The target is a HEPN domain-containing protein from Sulfolobaceae.

Target sequence: MRKFEVLLKEANDDLERGNLNKAVSALYFAVRKRLECILLILRYEVPRRDDKLANVLKYLGYSEESKIFIELYELRKKADYSEELISKEEAKKALEYATRILKILEKLEERVK

Starting minibinder sequence: MRFSVEAEREPDGNHWDARVRQDDIEPGESFRVRIDALDPEAVRNDVLAFIRTVILNDPDAEAEILSSEVSADGRSMTLRLRIEQ

Computed backbone of the complex, before any changes:
């Protein structure tokens, strides 16, 4: 099982258990890990900064998903570092964002293999 | 801002391995990108798009090519660029 698949499974388990902060963090890192794998296949140097990673998505033709990645990153920062808790609505949004990005990353990976 | 680009055509086809470095910072920040292109002009255009989009997040950044050299065998190239935001 690939690392991003493990993280996605953990995120879904955390959602089912109501562990919303953990779920959002795992969703973000599942997306990030899959993107990193695709960049390695493409022989790109993986940018350390999340804004640069989002910009790579835009460069590859996925401008809307680039914006969504930034929003998911902001939700992850809230989940990990803020005193505020992730709400059910925010966790649902994070799941929608991660699902949409992972869908285009699956297609992208099929094209570049 | 100043950038240096070194690109080499891969042995098997239509791809170029490009390294993009920003020269006016220390330590210099670099990026590696694989470009799907048949000729050096297409490589040049794609590298500019990469710098504008990925590095600068500014699709309208003004670019000046300071130098552009293609090897005699057409399999490698170098660029020196100045770009303003």
């Amino acid at each position: 099982m690939r690392k991003f698949e493990v993280l996605l499974k953990e995120a879904n388990d955390d959602l089912e258990r109501g562990n919303l902060n953990k779920a959002v963090s795992a969703l973000y890192f599942a997306v990030r890990k899959r993107l990193e794998c695709i960049l390695l296949i493409l022989r790109y140097e993986v940018p350390r900064r999340d804004d640069k990673l989002a910009n790579v998505l835009k460069y590859l033709g996925y401008s809307e998903e680039s914006k969504i990645f930034i929003e998911l990153y902001e939700l992850r920062k809230k989940a990990d570092y803020s005193e505020e808790l992730i709400s059910k609505e925010e966790a649902k949004k994070a799941l929608e964002y991660a699902t949409r990005i992972l869908k285009i990353l699956e297609k992208l990976e099929e094209r570049v293999k | 801002m100043r950038f240096s680009v070194e690109a080499e055509r891969e042995p098997d086809g239509n791809h170029w391995d490009a390294r993009v470095r920003q020269d006016d910072i220390e330590p210099g920040e670099s990026f590696r990108v694989r470009i799907d292109a048949l000729d050096p002009e297409a490589v040049r255009n794609d590298v500019l798009a990469f710098i504008r989009t990925v590095i600068l997040n500014d699709p309208d950044a003004e670019a000046e090519i300071l130098s552009s050299e293609v090897s005699a065998d057409g399999r490698s190239m170098t660029l020196r660029l100045r770009i303003e935001q």

Every structure and binding outcome here is a computed prediction, and none has been measured in an experiment.

## Candidate 1: F50→S

F50→S against the target: predicted to be strongly unfavorable. In the parent, our running best design, F50 sits on the binder's first helix and rests against target Y59. With serine, the complex has no reliable modelled arrangement. Presumably a small polar side chain cannot stand in for the ring. We keep the parent.

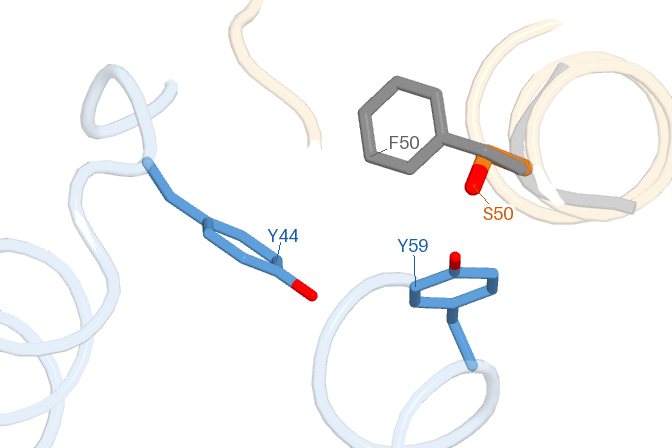
F50→S overlaid on the parent's pose near target Y44 and Y59, with the old side chain gray, the new one orange and target residues blue. In every panel, a dashed line is a polar contact in that particular model; the discussion ignores those that don't recur across predictions.

## Candidate 2: V54→S

Were the binder to take on V54→S, the predicted result would be a large loss of binding. On the same helix, V54 nestles against target N55, V56 and Y59, and its backbone hydrogen-bonds to N55. Serine again leaves the docking uncertain, which suggests this spot needs valine's nonpolar surface. Valine stays.

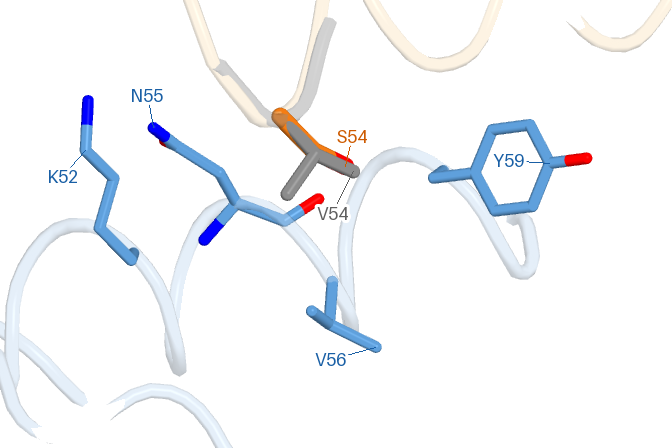
V54→S overlaid on the parent's pose, with target K52, N55, V56 and Y59.

## Candidate 3: F31→Y

Bottom line on F31→Y: much better predicted binding. On the binder's third strand, F31 only grazes target E45, whereas tyrosine lies against target V46, P47 and K52. Nearby, binder E29 now meets target P47 and forms a salt bridge with target R49, and binder R32 forms one with E45. Binder R34 loses touch with target L42.

Tyrosine keeps the ring and adds a hydroxyl, which may suit a patch that is partly nonpolar and partly charged, seating the strand better. This becomes the parent.

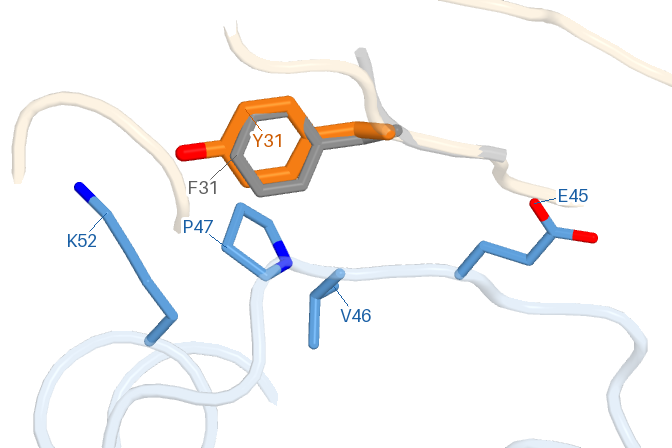
F31→Y with target E45, V46, P47 and K52.

## Candidate 4: R32→H

For R32→H, the prediction is strongly unfavorable. Histidine preserves this strand residue's backbone-to-backbone hydrogen bond and packing with target E45, but the salt bridge goes, as does a contact between binder V33 and target Y59. Shorter and mostly uncharged, histidine is probably a poor partner for the glutamate. We keep arginine.

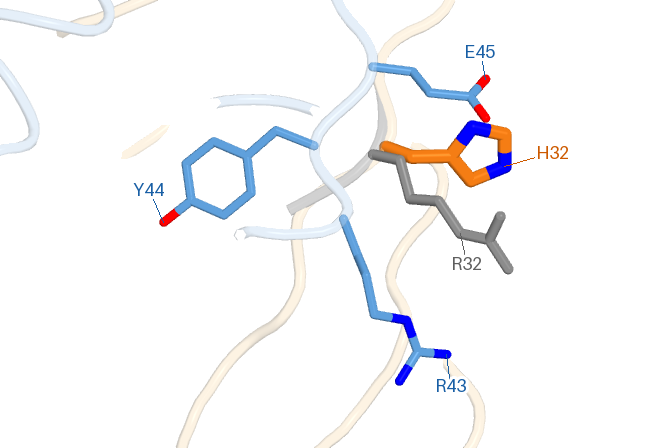
R32→H with target R43, Y44 and E45.

## Candidate 5: I55→W

With I55→W, we would expect a large loss of binding. Binder I55, on the first helix, makes a backbone hydrogen bond to target K52, and tryptophan trades that for packing against the lysine. Binder E29 leaves target P47 and R49, and binder Y31 leaves target V46.

New links appear: salt bridges from binder R19 to target E45 and binder E29 to K52, and a backbone hydrogen bond from binder R32 to E45. They evidently don't compensate, and the bulky ring may be displacing the strand. Isoleucine stays.

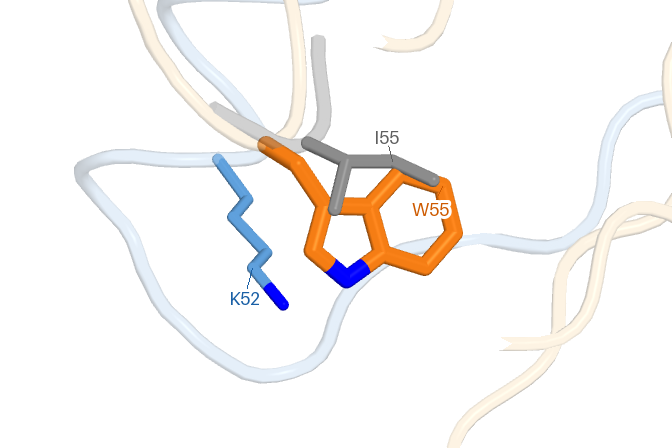
I55→W with target K52.

## Candidate 6: F50→W

The verdict on F50→W: much poorer predicted binding. Tryptophan still packs against target Y59, as phenylalanine does, but binder E29 loses target P47 and R49, and binder Y31 loses target V46. Since serine also fares badly here, the position seems to need a particular fit, which extra bulk upsets. The parent stands.

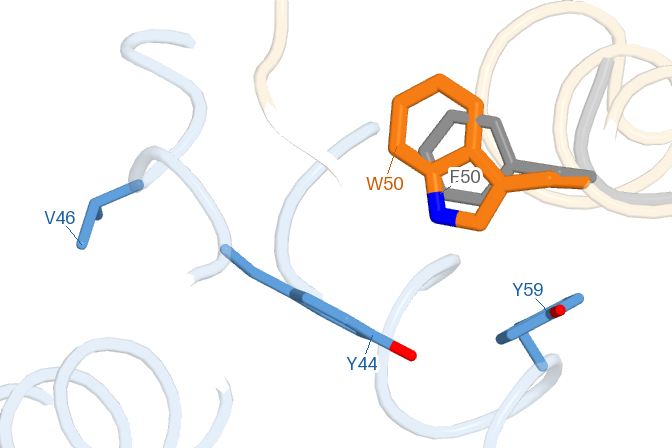
F50→W with target Y44, V46 and Y59.

## Candidate 7: V54→I

V54→I against the target: computed to be strongly unfavorable. Isoleucine retains valine's backbone hydrogen bond to target N55 and its packing with N55, V56 and Y59. Only binder V33's contact with Y59 disappears, so the contacts hardly explain a drop this large. Taken with serine, it suggests a tight space sized for valine, which we keep.

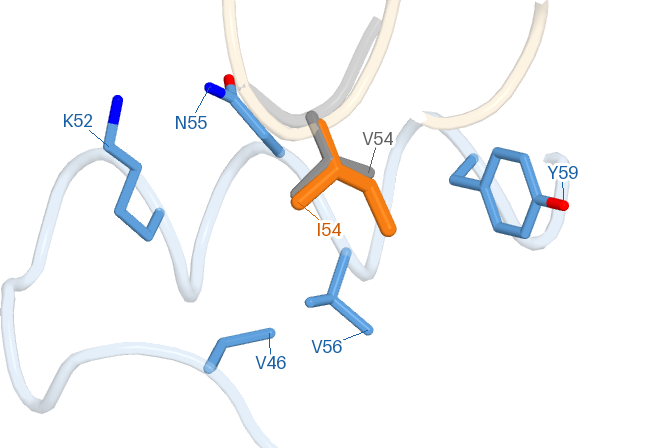
V54→I with target V46, K52, N55, V56 and Y59.

## Candidate 8: F50→Y

Were the binder to adopt F50→Y, the modelled result would be a large loss of binding. The ring still meets target Y59, and binder Y31 gains a hydrogen bond to target K52. But as with tryptophan, binder E29 separates from target P47 and R49, and Y31 from target V46. Apparently even an added hydroxyl is hard to accommodate here. Phenylalanine stays.

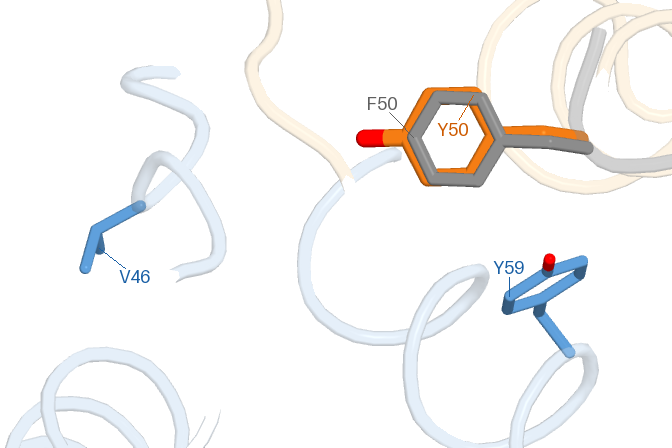
F50→Y with target V46 and Y59.

## Candidate 9: A49→R

Bottom line on A49→R: improved predicted binding. Alanine, on the binder's first helix, scarcely reaches target Y59. Arginine lies along that tyrosine and hydrogen-bonds to its backbone, while binder D46 gains a hydrogen bond to Y59 too. The likely advantage is reach, with a long stem for packing and a tip that donates hydrogen bonds. This is the new parent, carrying both Y31 and R49.

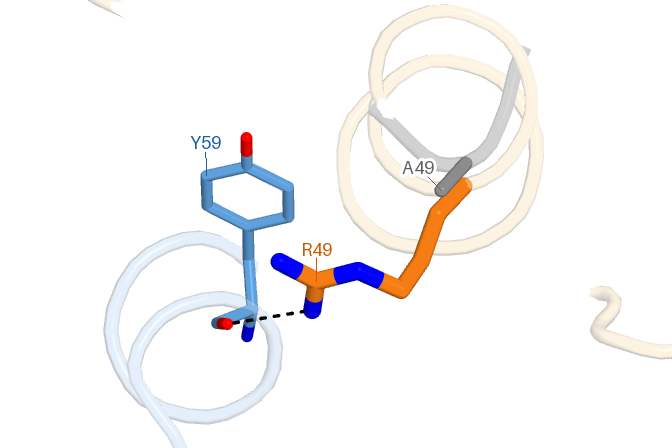
A49→R with target Y59.

## Candidate 10: S30→T

For S30→T, the prediction is essentially no effect. On the binder's third strand, serine and threonine alike only brush target E45 and P47, so the extra methyl seems to have little to work with. We keep serine.

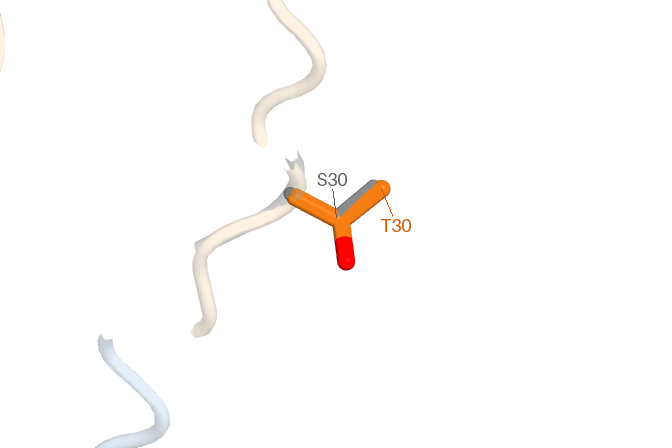
S30→T, with no target residue close enough to draw.

## Candidate 11: N57→Q

With N57→Q, we would expect a large loss of binding. In the loop after the binder's first helix, N57 packs against target N55 and hydrogen-bonds to target K58. Glutamine keeps the packing, but its hydrogen bond goes to N55 instead. The amide is the same, so the longer side chain probably puts it out of position for K58. Asparagine stays.

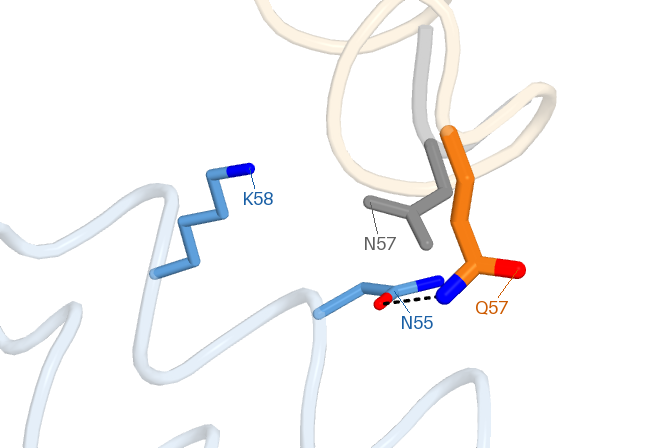
N57→Q with target N55 and K58.

## Candidate 12: G28→P

The verdict on G28→P: predicted binding is about the same. Neither residue makes lasting contact with the target from this binder loop, which appears to tolerate the stiffer proline without profiting from it. The parent stands.

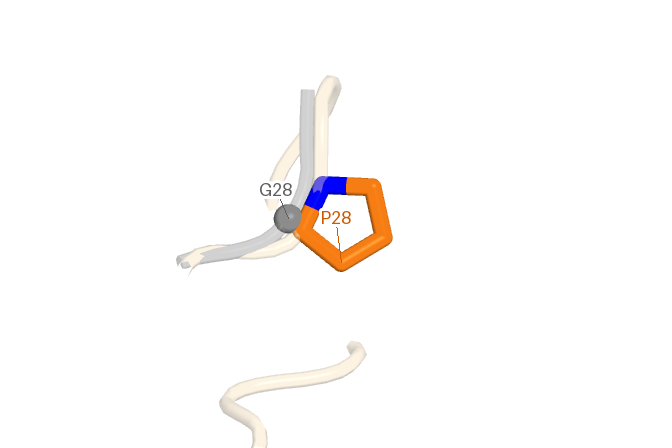
G28→P, with no target residue near enough to show.

## Candidate 13: P59→E

P59→E against the target: little or no predicted effect. The proline sits in a binder loop with no persistent target contact. Glutamate just grazes target K58, without forming a salt bridge, and binder Y31 stops packing against target K52. Opposite charges that merely come near each other seem to earn little. We keep proline.

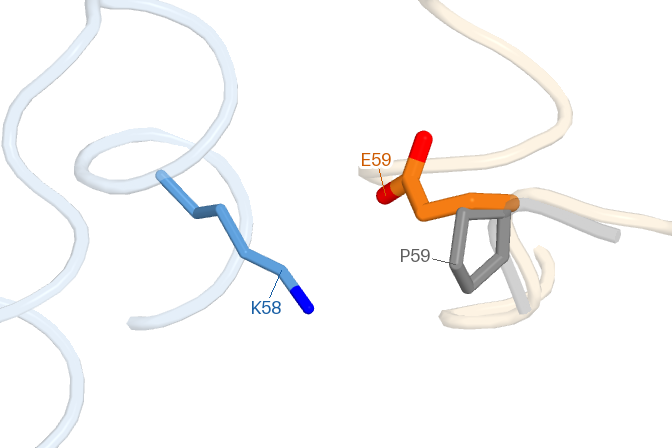
P59→E with target K58.

## Candidate 14: I65→V

Were the binder to take on I65→V, we would expect no real change in binding. This position, on its fourth strand, has no regular contact with the target in either form. Binder Y31 again loses target K52, which suggests that this particular contact is dispensable. The replacement is not carried forward.

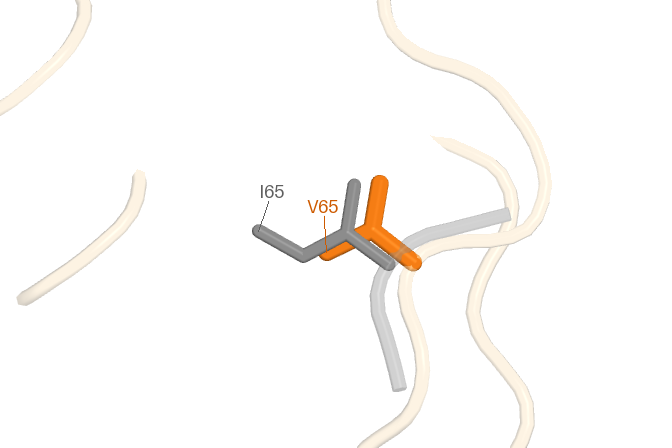
I65→V, with no target residue close enough to draw.

## Candidate 15: D17→S

Bottom line on D17→S: predicted binding is largely unaffected. On the binder's second strand, neither residue engages the target steadily, which may be why the charge matters so little. Binder R34 picks up packing with target Y44, while binder Y31 lets go of target K52. The parent stands.

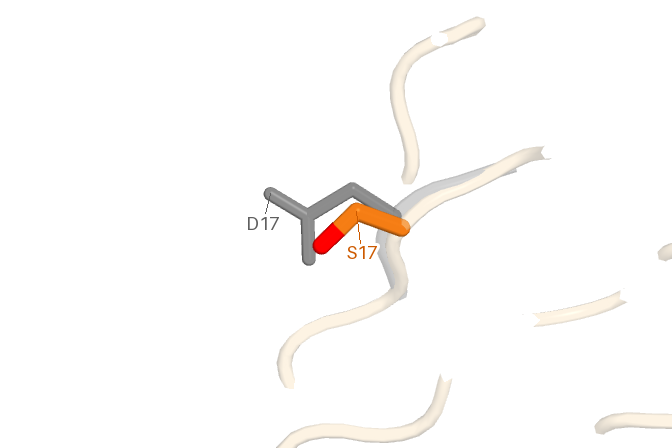
D17→S, with no target residue near enough to show.

## Candidate 16: I35→T

For I35→T, the prediction is unfavorable. Isoleucine, on the binder's third strand, makes only glancing contact with target Y59, and threonine loses even that. Binder V33's packing and binder D46's hydrogen bond with Y59 also go, along with Y31's contact with target K52. The larger, nonpolar isoleucine may be supporting the residues that surround Y59, so we keep it.

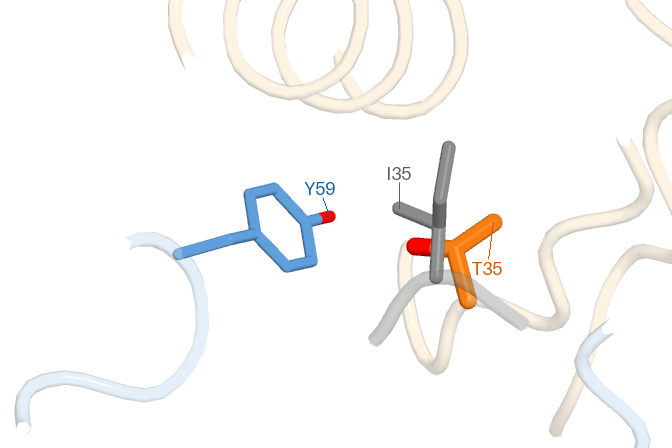
I35→T with target Y59.

## Candidate 17: V54→I

With V54→I, now on the parent containing R49, the predicted result is a large loss of binding. Isoleucine again preserves valine's contacts with target N55, V56 and Y59, but binder V33 and D46 both lose Y59. The repeat supports the inference that a little extra bulk here disturbs the fit around that tyrosine. Valine stays.

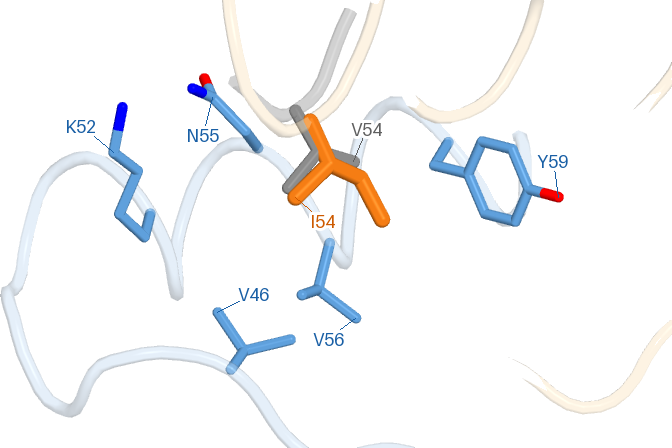
V54→I with target V46, K52, N55, V56 and Y59.

## What this target wants

The best design is candidate 9, which carries F31→Y/A49→R. It has a confidently modelled interface and is predicted to bind far better than the starting design.

Its sequence: MRFSVEAEREPDGNHWDARVRQDDIEPGESYRVRIDALDPEAVRNDVLRFIRTVILNDPDAEAEILSSEVSADGRSMTLRLRIEQ

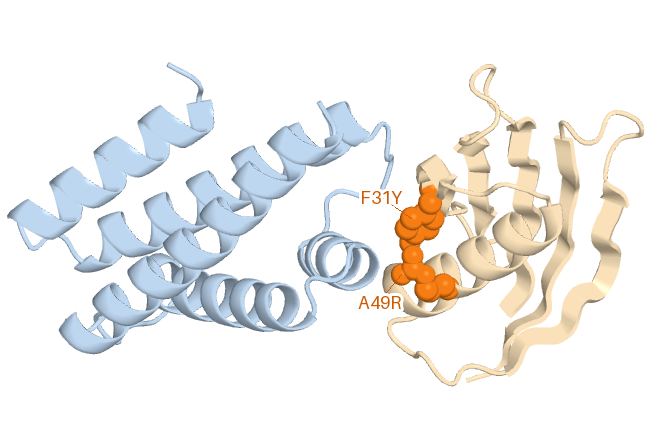
The whole final complex, with the target pale blue, the binder pale orange and the side chains that differ from the start as orange spheres.

The predictions favor a binder that grips two neighboring regions. Along the target's loop from R43 to R49, they favor a strand with tyrosine at 31 against V46 and P47, and arginine at 32 pairing with E45 through both backbone and charge. Binder E29 and E10 add salt bridges to target R49 and R43, though neither is tested by replacement.

On the target's helix from K52 to Y59, they favor a close fit around Y59: phenylalanine at binder position 50, valine at 54 and the long reach of arginine at 49. Binder V33, D46 and T53 also touch Y59, and the nonpolar I35 seems to provide support. Isoleucine at 55, with its backbone bond to K52, and the short amide of N57, bonded to K58, complete the grip.

They disfavor shrinking or enlarging binder positions 50 and 54, putting a bulky ring at 55, lengthening 57, giving up the salt bridge at 32 or making 35 smaller and polar. The replacements at 17, 28, 30, 59 and 65 make little predicted difference. The predicted gains come where a side chain that almost meets the target is extended to reach it, while side chains that already fit closely are best left alone.